Client: The target is a bacterial rhodanese domain-containing protein: MAHSQRFLDLCNEARKVVKECSCDDVKQWQDEGKQFVLVDVREESEWAASRISGAEYMGRGIIERDLEGKYPALDTCIVLYCGGGYRSALSAEFIQRMGYTDVISMDGGFREWKMKSYPISK

My starting nanobody is: QVQLQESGGGLVQPGSSLRLSCAASGFDFDDYWMHWVRQAPGKGPEWVSSIIPDGSLTNYATSVKGRFSISRDNPSKTLYLQMNSLRPEDSAVYYCAAEDPRSAKRRPERYDYRGQGTQVTVSS

The predicted pose of the binder on its target:
């Protein structure tokens, strides 16, 4: 489904103030055994169908409420992904405002990850 | 050629204030996240503070929050750290560091550029 222009504008504003990485970066970091938390911020039904291997779920509707309870260290490296890198940019902006200092939104999201045939779980 | 040049360090008494500066050149300063990192003798680097490109969000380590203030002046390509109520445990070499937000990295390579540092010594 094509995104509305108002949604794109909102997400593009968030992308100006968040950190981003590529799917290739995340794949490389996983292969190298780098320490980070990979978080799926999509809807529960999307997560239930399939997800990036090694990811955990904290959807956009709950992440601000739940993140500190699981990851109280504000310097925890957290990589967020969604379908394409738009929803995750919004989430990254808000959890940076909570004081998390090392939050990254993966550009391209789950769609690009699958297109590259990178590992998924069902 | 990328350069980050810190200045403003010195020997001061506890409770004093210092203002550090970092002059940047050779990269698109306005587009980078900027950081202060400090390193005491015999210890690993410790993150101190960060500021995003437009200056609208700042973050601080718990040990300095409320005492230190980070700012940037994009026209002059300069990063600052105002340090108030200095303590002996703040003694360290202070480095400014730059991070490209569009190509985030994982430790140990988090920062794209790092200066040579300026010494701050707080002696009781």
């Amino acid at each position: 489904m094509a995104h509305s222009q108002r949604f794109l504008d909102l997400c593009n504003e968030a992308r100006k103030v968040v950190k981003e990485c590529s799917c290739d970066d995340v794949k490389q970091w996983q292969d190298e055994g780098k320490q980070f938390v990979l978080v799926d911020v999509r809807e529960e039904s999307e997560w239930a169908a399939s997800r990036i291997s090694g990811a955990e779920y904290m959807g956009r509707g709950i992440i601000e409420r739940d993140l500190e309870g699981k990851y109280p260290a504000l310097d925890t490296c957290i990589v967020l992904y969604c379908g394409g890198g738009y929803r995750s940019a919004l989430s990254a902006e808000f959890i940076q405002r909570m004081g998390y200092t090392d939050v990254i939104s993966m550009d391209g999201g789950f769609r690009e990850w699958k297109m590259k045939s990178y590992p998924i779980s069902k | 050629q990328v350069q980050l040049q810190e200045s403003g360090g010195g020997l001061v008494q506890p409770g004093s204030s210092l203002r550090l500066s970092c002059a940047a050149s050779g990269f698109d300063f306005d587009d980078y996240w900027m950081h202060w990192v400090r390193q005491a003798p015999g210890k690993g680097p410790e993150w101190v503070s960060s500021i995003i490109p437009d200056g609208s969000l700042t973050n601080y380590a718990t040990s300095v929050k409320g005492r230190f203030s980070i700012s940037r002046d994009n026209p002059s390509k300069t990063l600052y750290l105002q340090m108030n109520s200095l303590r002996p445990e703040d003694s360290a070499v202070y480095y400014c560091a730059a991070e490209d937000p569009r190509s985030a990295k994982r430790r140990p390579e988090r920062y794209d550029y790092r200066g040579q540092g300026t010494q701050v010594t707080v002696s009781s």

Where does it sit?

Consultant: Numbering each chain sequentially, it covers the target's V17 to E20, a hydrophobic patch of W29, C77 and I104, and the region of Q96, T101 and D102. CDR3 supplies most contacts. All structures and binding changes here are computed predictions, not measurements.

Client: What does P108Y/R110Y in CDR3 do?

Consultant: Predicted binding is sharply reduced. Binder P108 only grazes target K34, but R110 lies against target D102 and hydrogen-bonds to the T101 backbone. The variant has no reliable placement, so either losing arginine or reshaping the loop could be responsible.

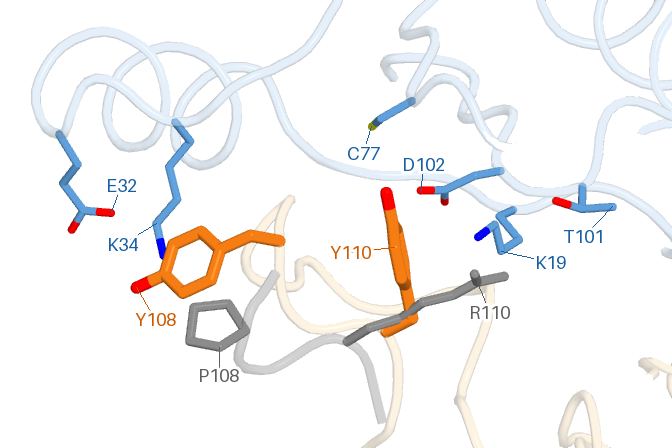
P108Y/R110Y overlaid on the starting pose, with old side chains gray, new ones orange, and target residues, including K34, T101 and D102, blue. These views use one predicted model apiece and draw its polar contacts as dashes; the text counts only contacts that most of the models share.

Client: And R106V/R110S?

Consultant: It scores far below the start. Binder R106 rests on target W29 and C77 and forms a salt bridge with D102. Both arginines beside that acidic residue are removed together, which may explain why no convincing complex emerges.

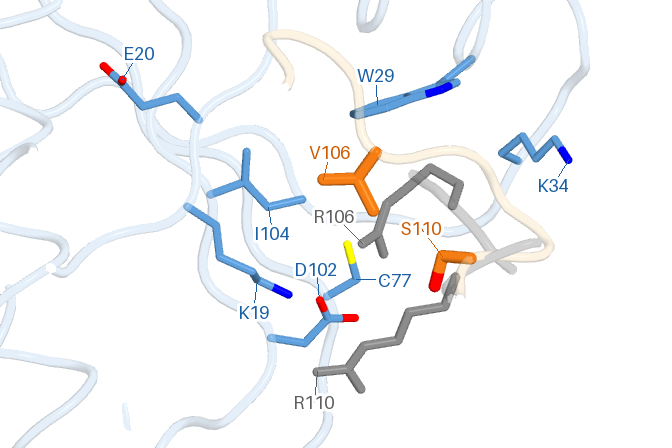
R106V/R110S overlaid on the starting pose near target W29, C77 and D102.

Client: What about E99Y/P101D, earlier in CDR3?

Consultant: This is predicted to destabilize the complex severely. In the start, binder E99 pairs with the charge of target K19, while P101 touches that lysine and bonds backbone to backbone with target E20. The new pose is uncertain, but tyrosine cannot keep the salt bridge, and aspartate lacks proline's rigidity.

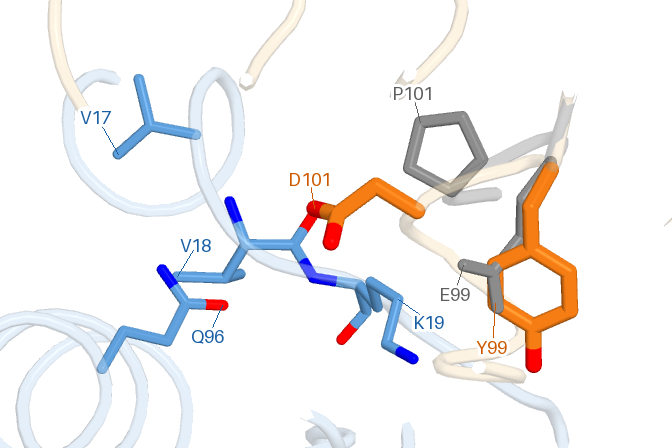
E99Y/P101D overlaid on the starting pose near target V18, K19 and Q96.

Client: How does R106P/R107G fare?

Consultant: Predicted binding is improved, making this the incumbent. P106 gives up the salt bridge to target D102 but keeps W29 and C77, adds I104, and removes a positive charge near K19. At binder position 107, a backbone hydrogen bond to target D102 replaces one to K34, and binder A104 now touches target K19. A compact nonpolar ring plausibly suits this patch, though the two substitutions cannot be credited separately.

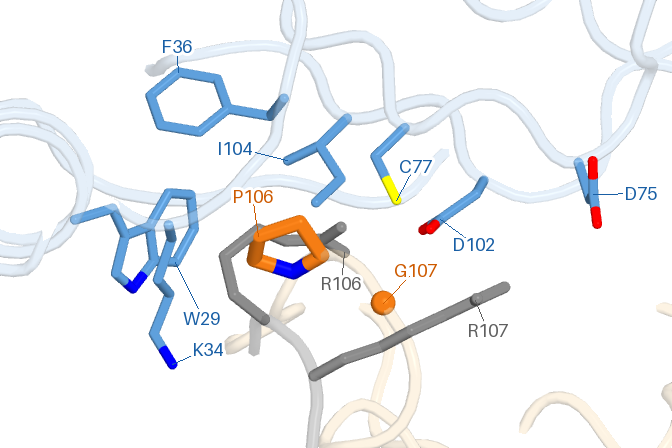
R106P/R107G beside target W29, C77, D102 and I104.

Client: Building on that, I52T/S103G?

Consultant: It scores below the incumbent. I52 in CDR2 sits against target V17, which the smaller, more polar threonine hardly reaches. Binder position 103 only brushes target E20 either way. Lost hydrophobic packing is a likely cause, although glycine may also loosen CDR3.

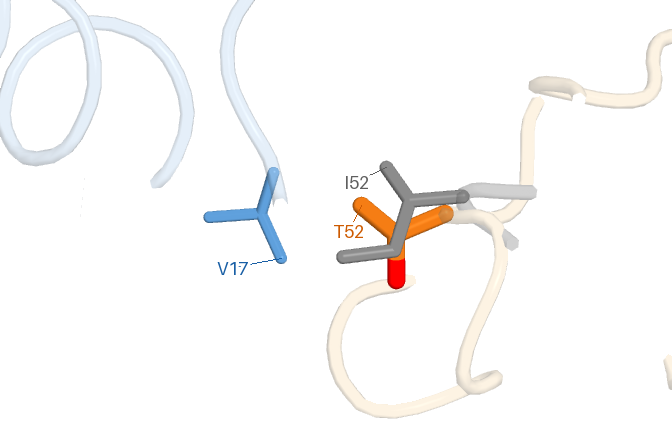
I52T beside target V17.

Client: What happens with W33R/R110K?

Consultant: Predicted binding is reduced. W33 in CDR1 lies against target K19 and Q96. Arginine keeps the K19 contact and hydrogen-bonds to Q96 and the V17 backbone, perhaps a poor exchange for an aromatic face. Meanwhile, K110 loses arginine's bonds to target T101 and D102, so either substitution could contribute.

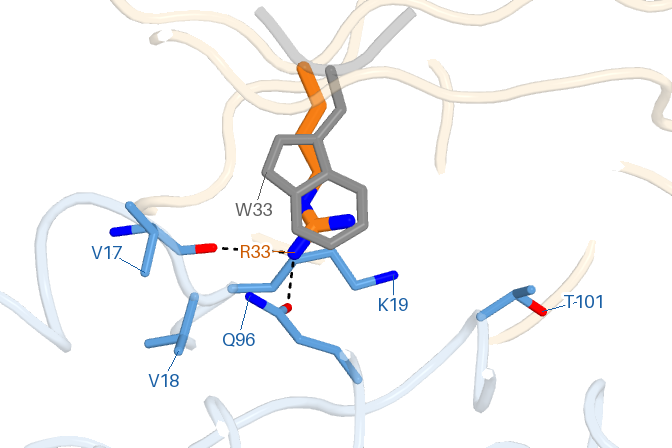
W33R beside target V17, K19 and Q96.

Client: And L57Y/A104L?

Consultant: The pair is predicted to destabilize the complex. Position 57 in CDR2 shifts from target Q96 to V17. Binder L104 reaches target W29 but loses alanine's backbone hydrogen bond with E20. Binder W33, N59 and P101 also lose contacts, suggesting that the added bulk unseats the nanobody.

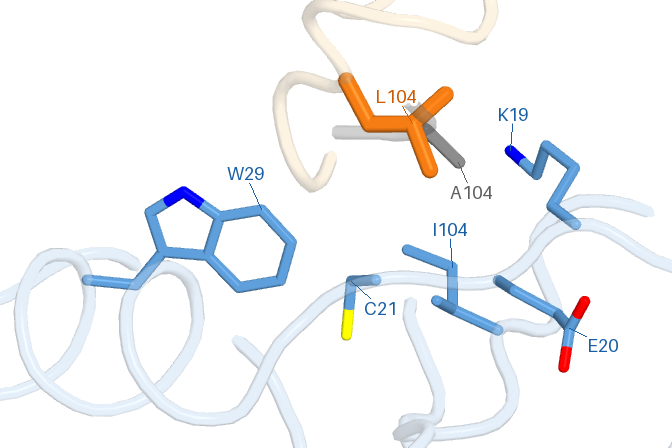
A104L beside target K19, E20, W29 and I104.

Client: What about A104Y/K105L?

Consultant: It scores far below the incumbent. Binder A104 nestles against target K19 and I104, and K105 leans on target W29. The variant cannot be placed with confidence; tyrosine may be too large for alanine's space.

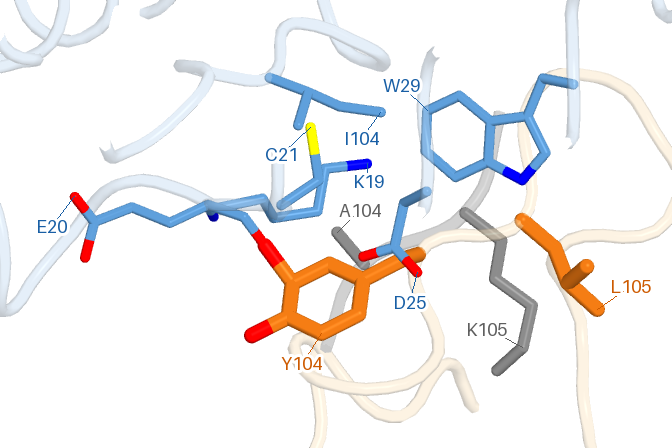
A104Y/K105L beside target K19, W29 and I104.

Client: How about A104K/R110Q?

Consultant: Predicted binding is greatly reduced, with no dependable pose. Lysine would bring a long, positive side chain beside target K19, and glutamine cannot reproduce the incumbent's salt bridge from R110 to target D102. Either might matter.

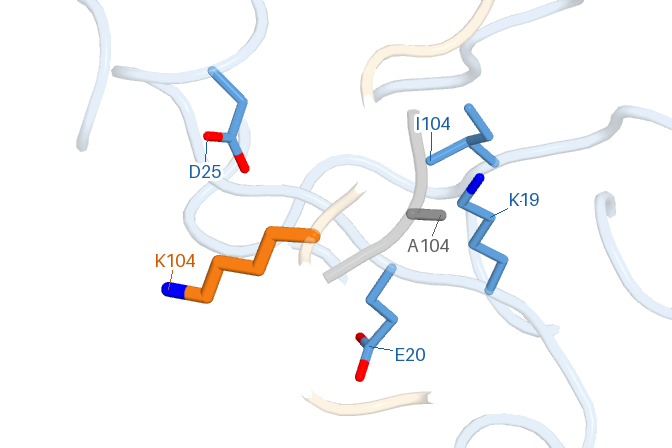
A104K beside target K19, E20 and I104.

Client: Outside CDR3, what does W33L/N59Y do?

Consultant: It is predicted to destabilize the complex strongly. Leucine offers target K19 and Q96 less surface than tryptophan, while tyrosine might crowd target T101, where N59 of CDR2 rests. Without a trustworthy pose, both explanations are inferences.

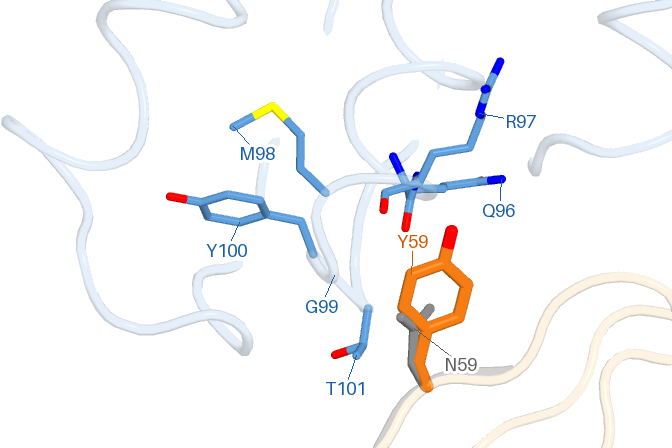
N59Y overlaid on the incumbent's pose near target Q96, G99 and T101.

Client: And A104S/P106R?

Consultant: This variant scores far below the incumbent, and its placement is unresolved. Both substitutions add polarity where the binder meets target I104. The start accommodates R106, so the trouble may lie in the serine, or in combining arginine with binder G107.

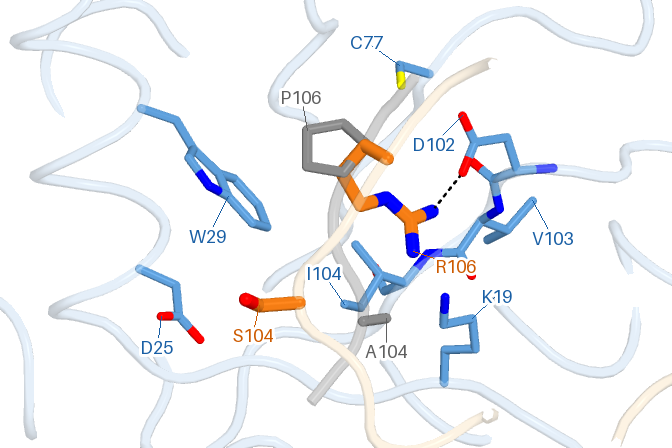
A104S/P106R beside target K19, W29, D102 and I104.

Client: What of N59D/P106Y?

Consultant: Predicted binding is heavily reduced. Aspartate would put a charge against target T101, and tyrosine may overfill proline's place on target W29, C77 and I104. No reliable pose is available to distinguish these possibilities.

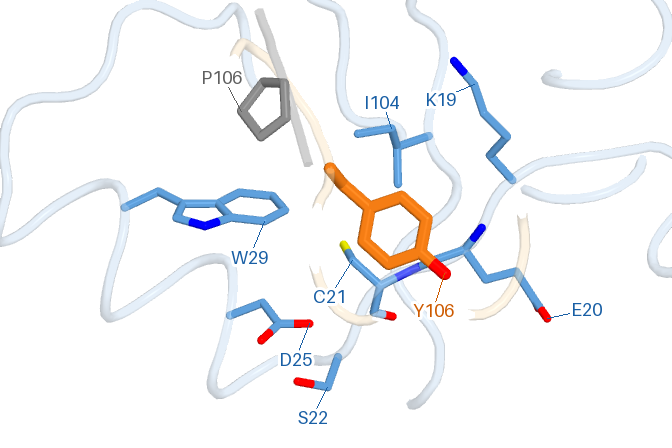
P106Y overlaid on the incumbent's pose near target D25, W29 and I104.

Client: How does L57Y/P106V compare?

Consultant: Predicted binding is essentially unchanged, so the incumbent stays. Y57 keeps leucine's contact with target Q96 and adds a hydrogen bond to its backbone. V106 holds target W29 and C77, trading I104 for K34. Binder W33, N59 and G107 lose contacts, so gains and losses may cancel.

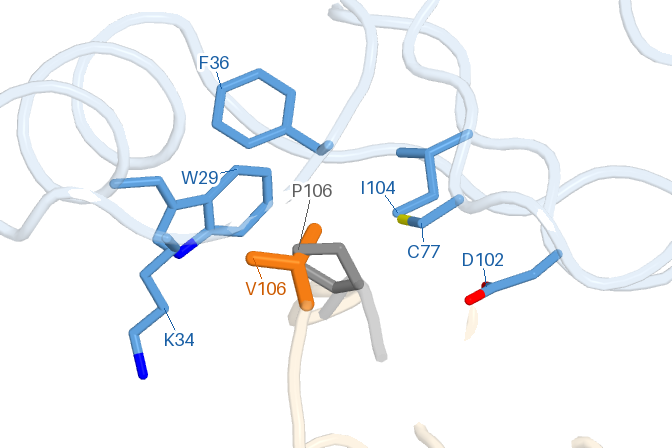
P106V beside target W29, K34 and C77.

Client: And A104F/G107V?

Consultant: It scores far below the incumbent and has no credible pose. Both original residues are small and make backbone hydrogen bonds, A104 with target E20 and G107 with target D102. Larger side chains could prevent that close approach.

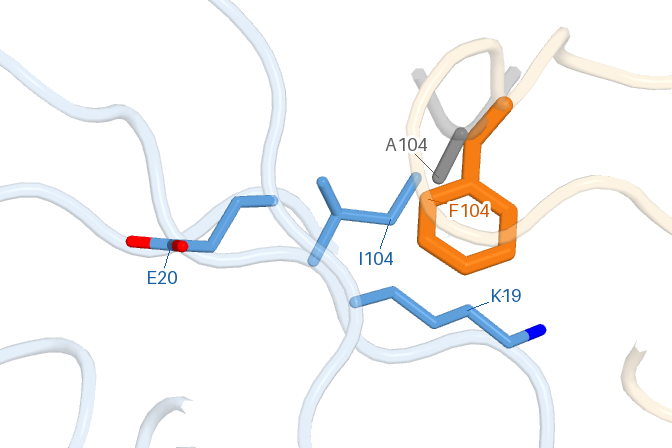
A104F beside target K19, E20 and I104.

Client: What does S103N/R110K do?

Consultant: It scores above the incumbent and replaces it. Like serine, N103 only skims target E20, now brushing D25 too. K110 stays near target K19 and loses the T101 hydrogen bond and D102 salt bridge. These contacts do not explain the gain, and neither substitution appears alone.

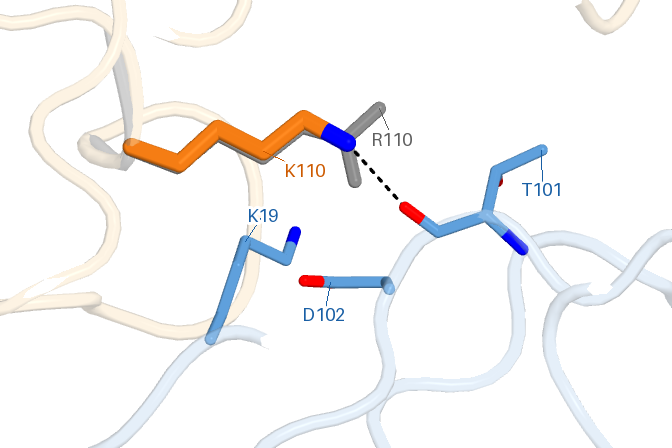
R110K beside target K19, T101 and D102.

Client: Which design is best overall?

Consultant: The one carrying S103N/R106P/R107G/R110K, with a confidently modelled interface and predicted binding greatly improved over the start: QVQLQESGGGLVQPGSSLRLSCAASGFDFDDYWMHWVRQAPGKGPEWVSSIIPDGSLTNYATSVKGRFSISRDNPSKTLYLQMNSLRPEDSAVYYCAAEDPRNAKPGPEKYDYRGQGTQVTVSS

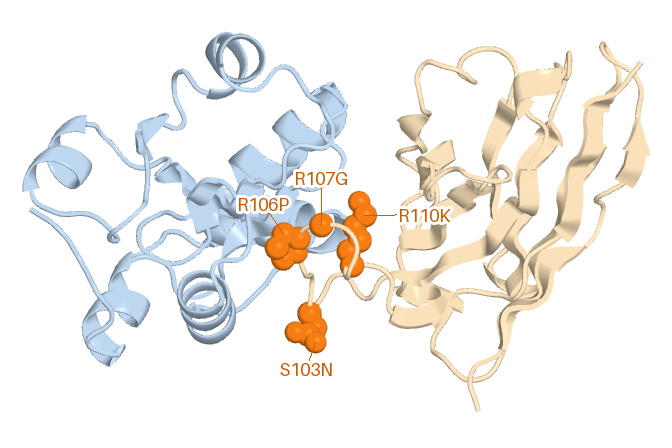
The final complex, with the target pale blue, the binder pale orange, and side chains differing from the start as orange spheres.

Client: So what does this target want from a binder?

Consultant: The predictions favor surrounding target K19 with the binder's aromatic W33, acidic E99 and compact P101 and A104. The last two hold target E20 through the backbone, while binder R102 pairs with its charge. They also favor a compact nonpolar residue at binder position 106 against target W29 and C77, followed by glycine, and hydrophobic I52 against target V17.

They disfavor enlarging binder A104, replacing W33, or removing the charge at 99 or 110, although position 110 can do without its salt bridge. Because every variant pairs two substitutions, each of these preferences remains an inference.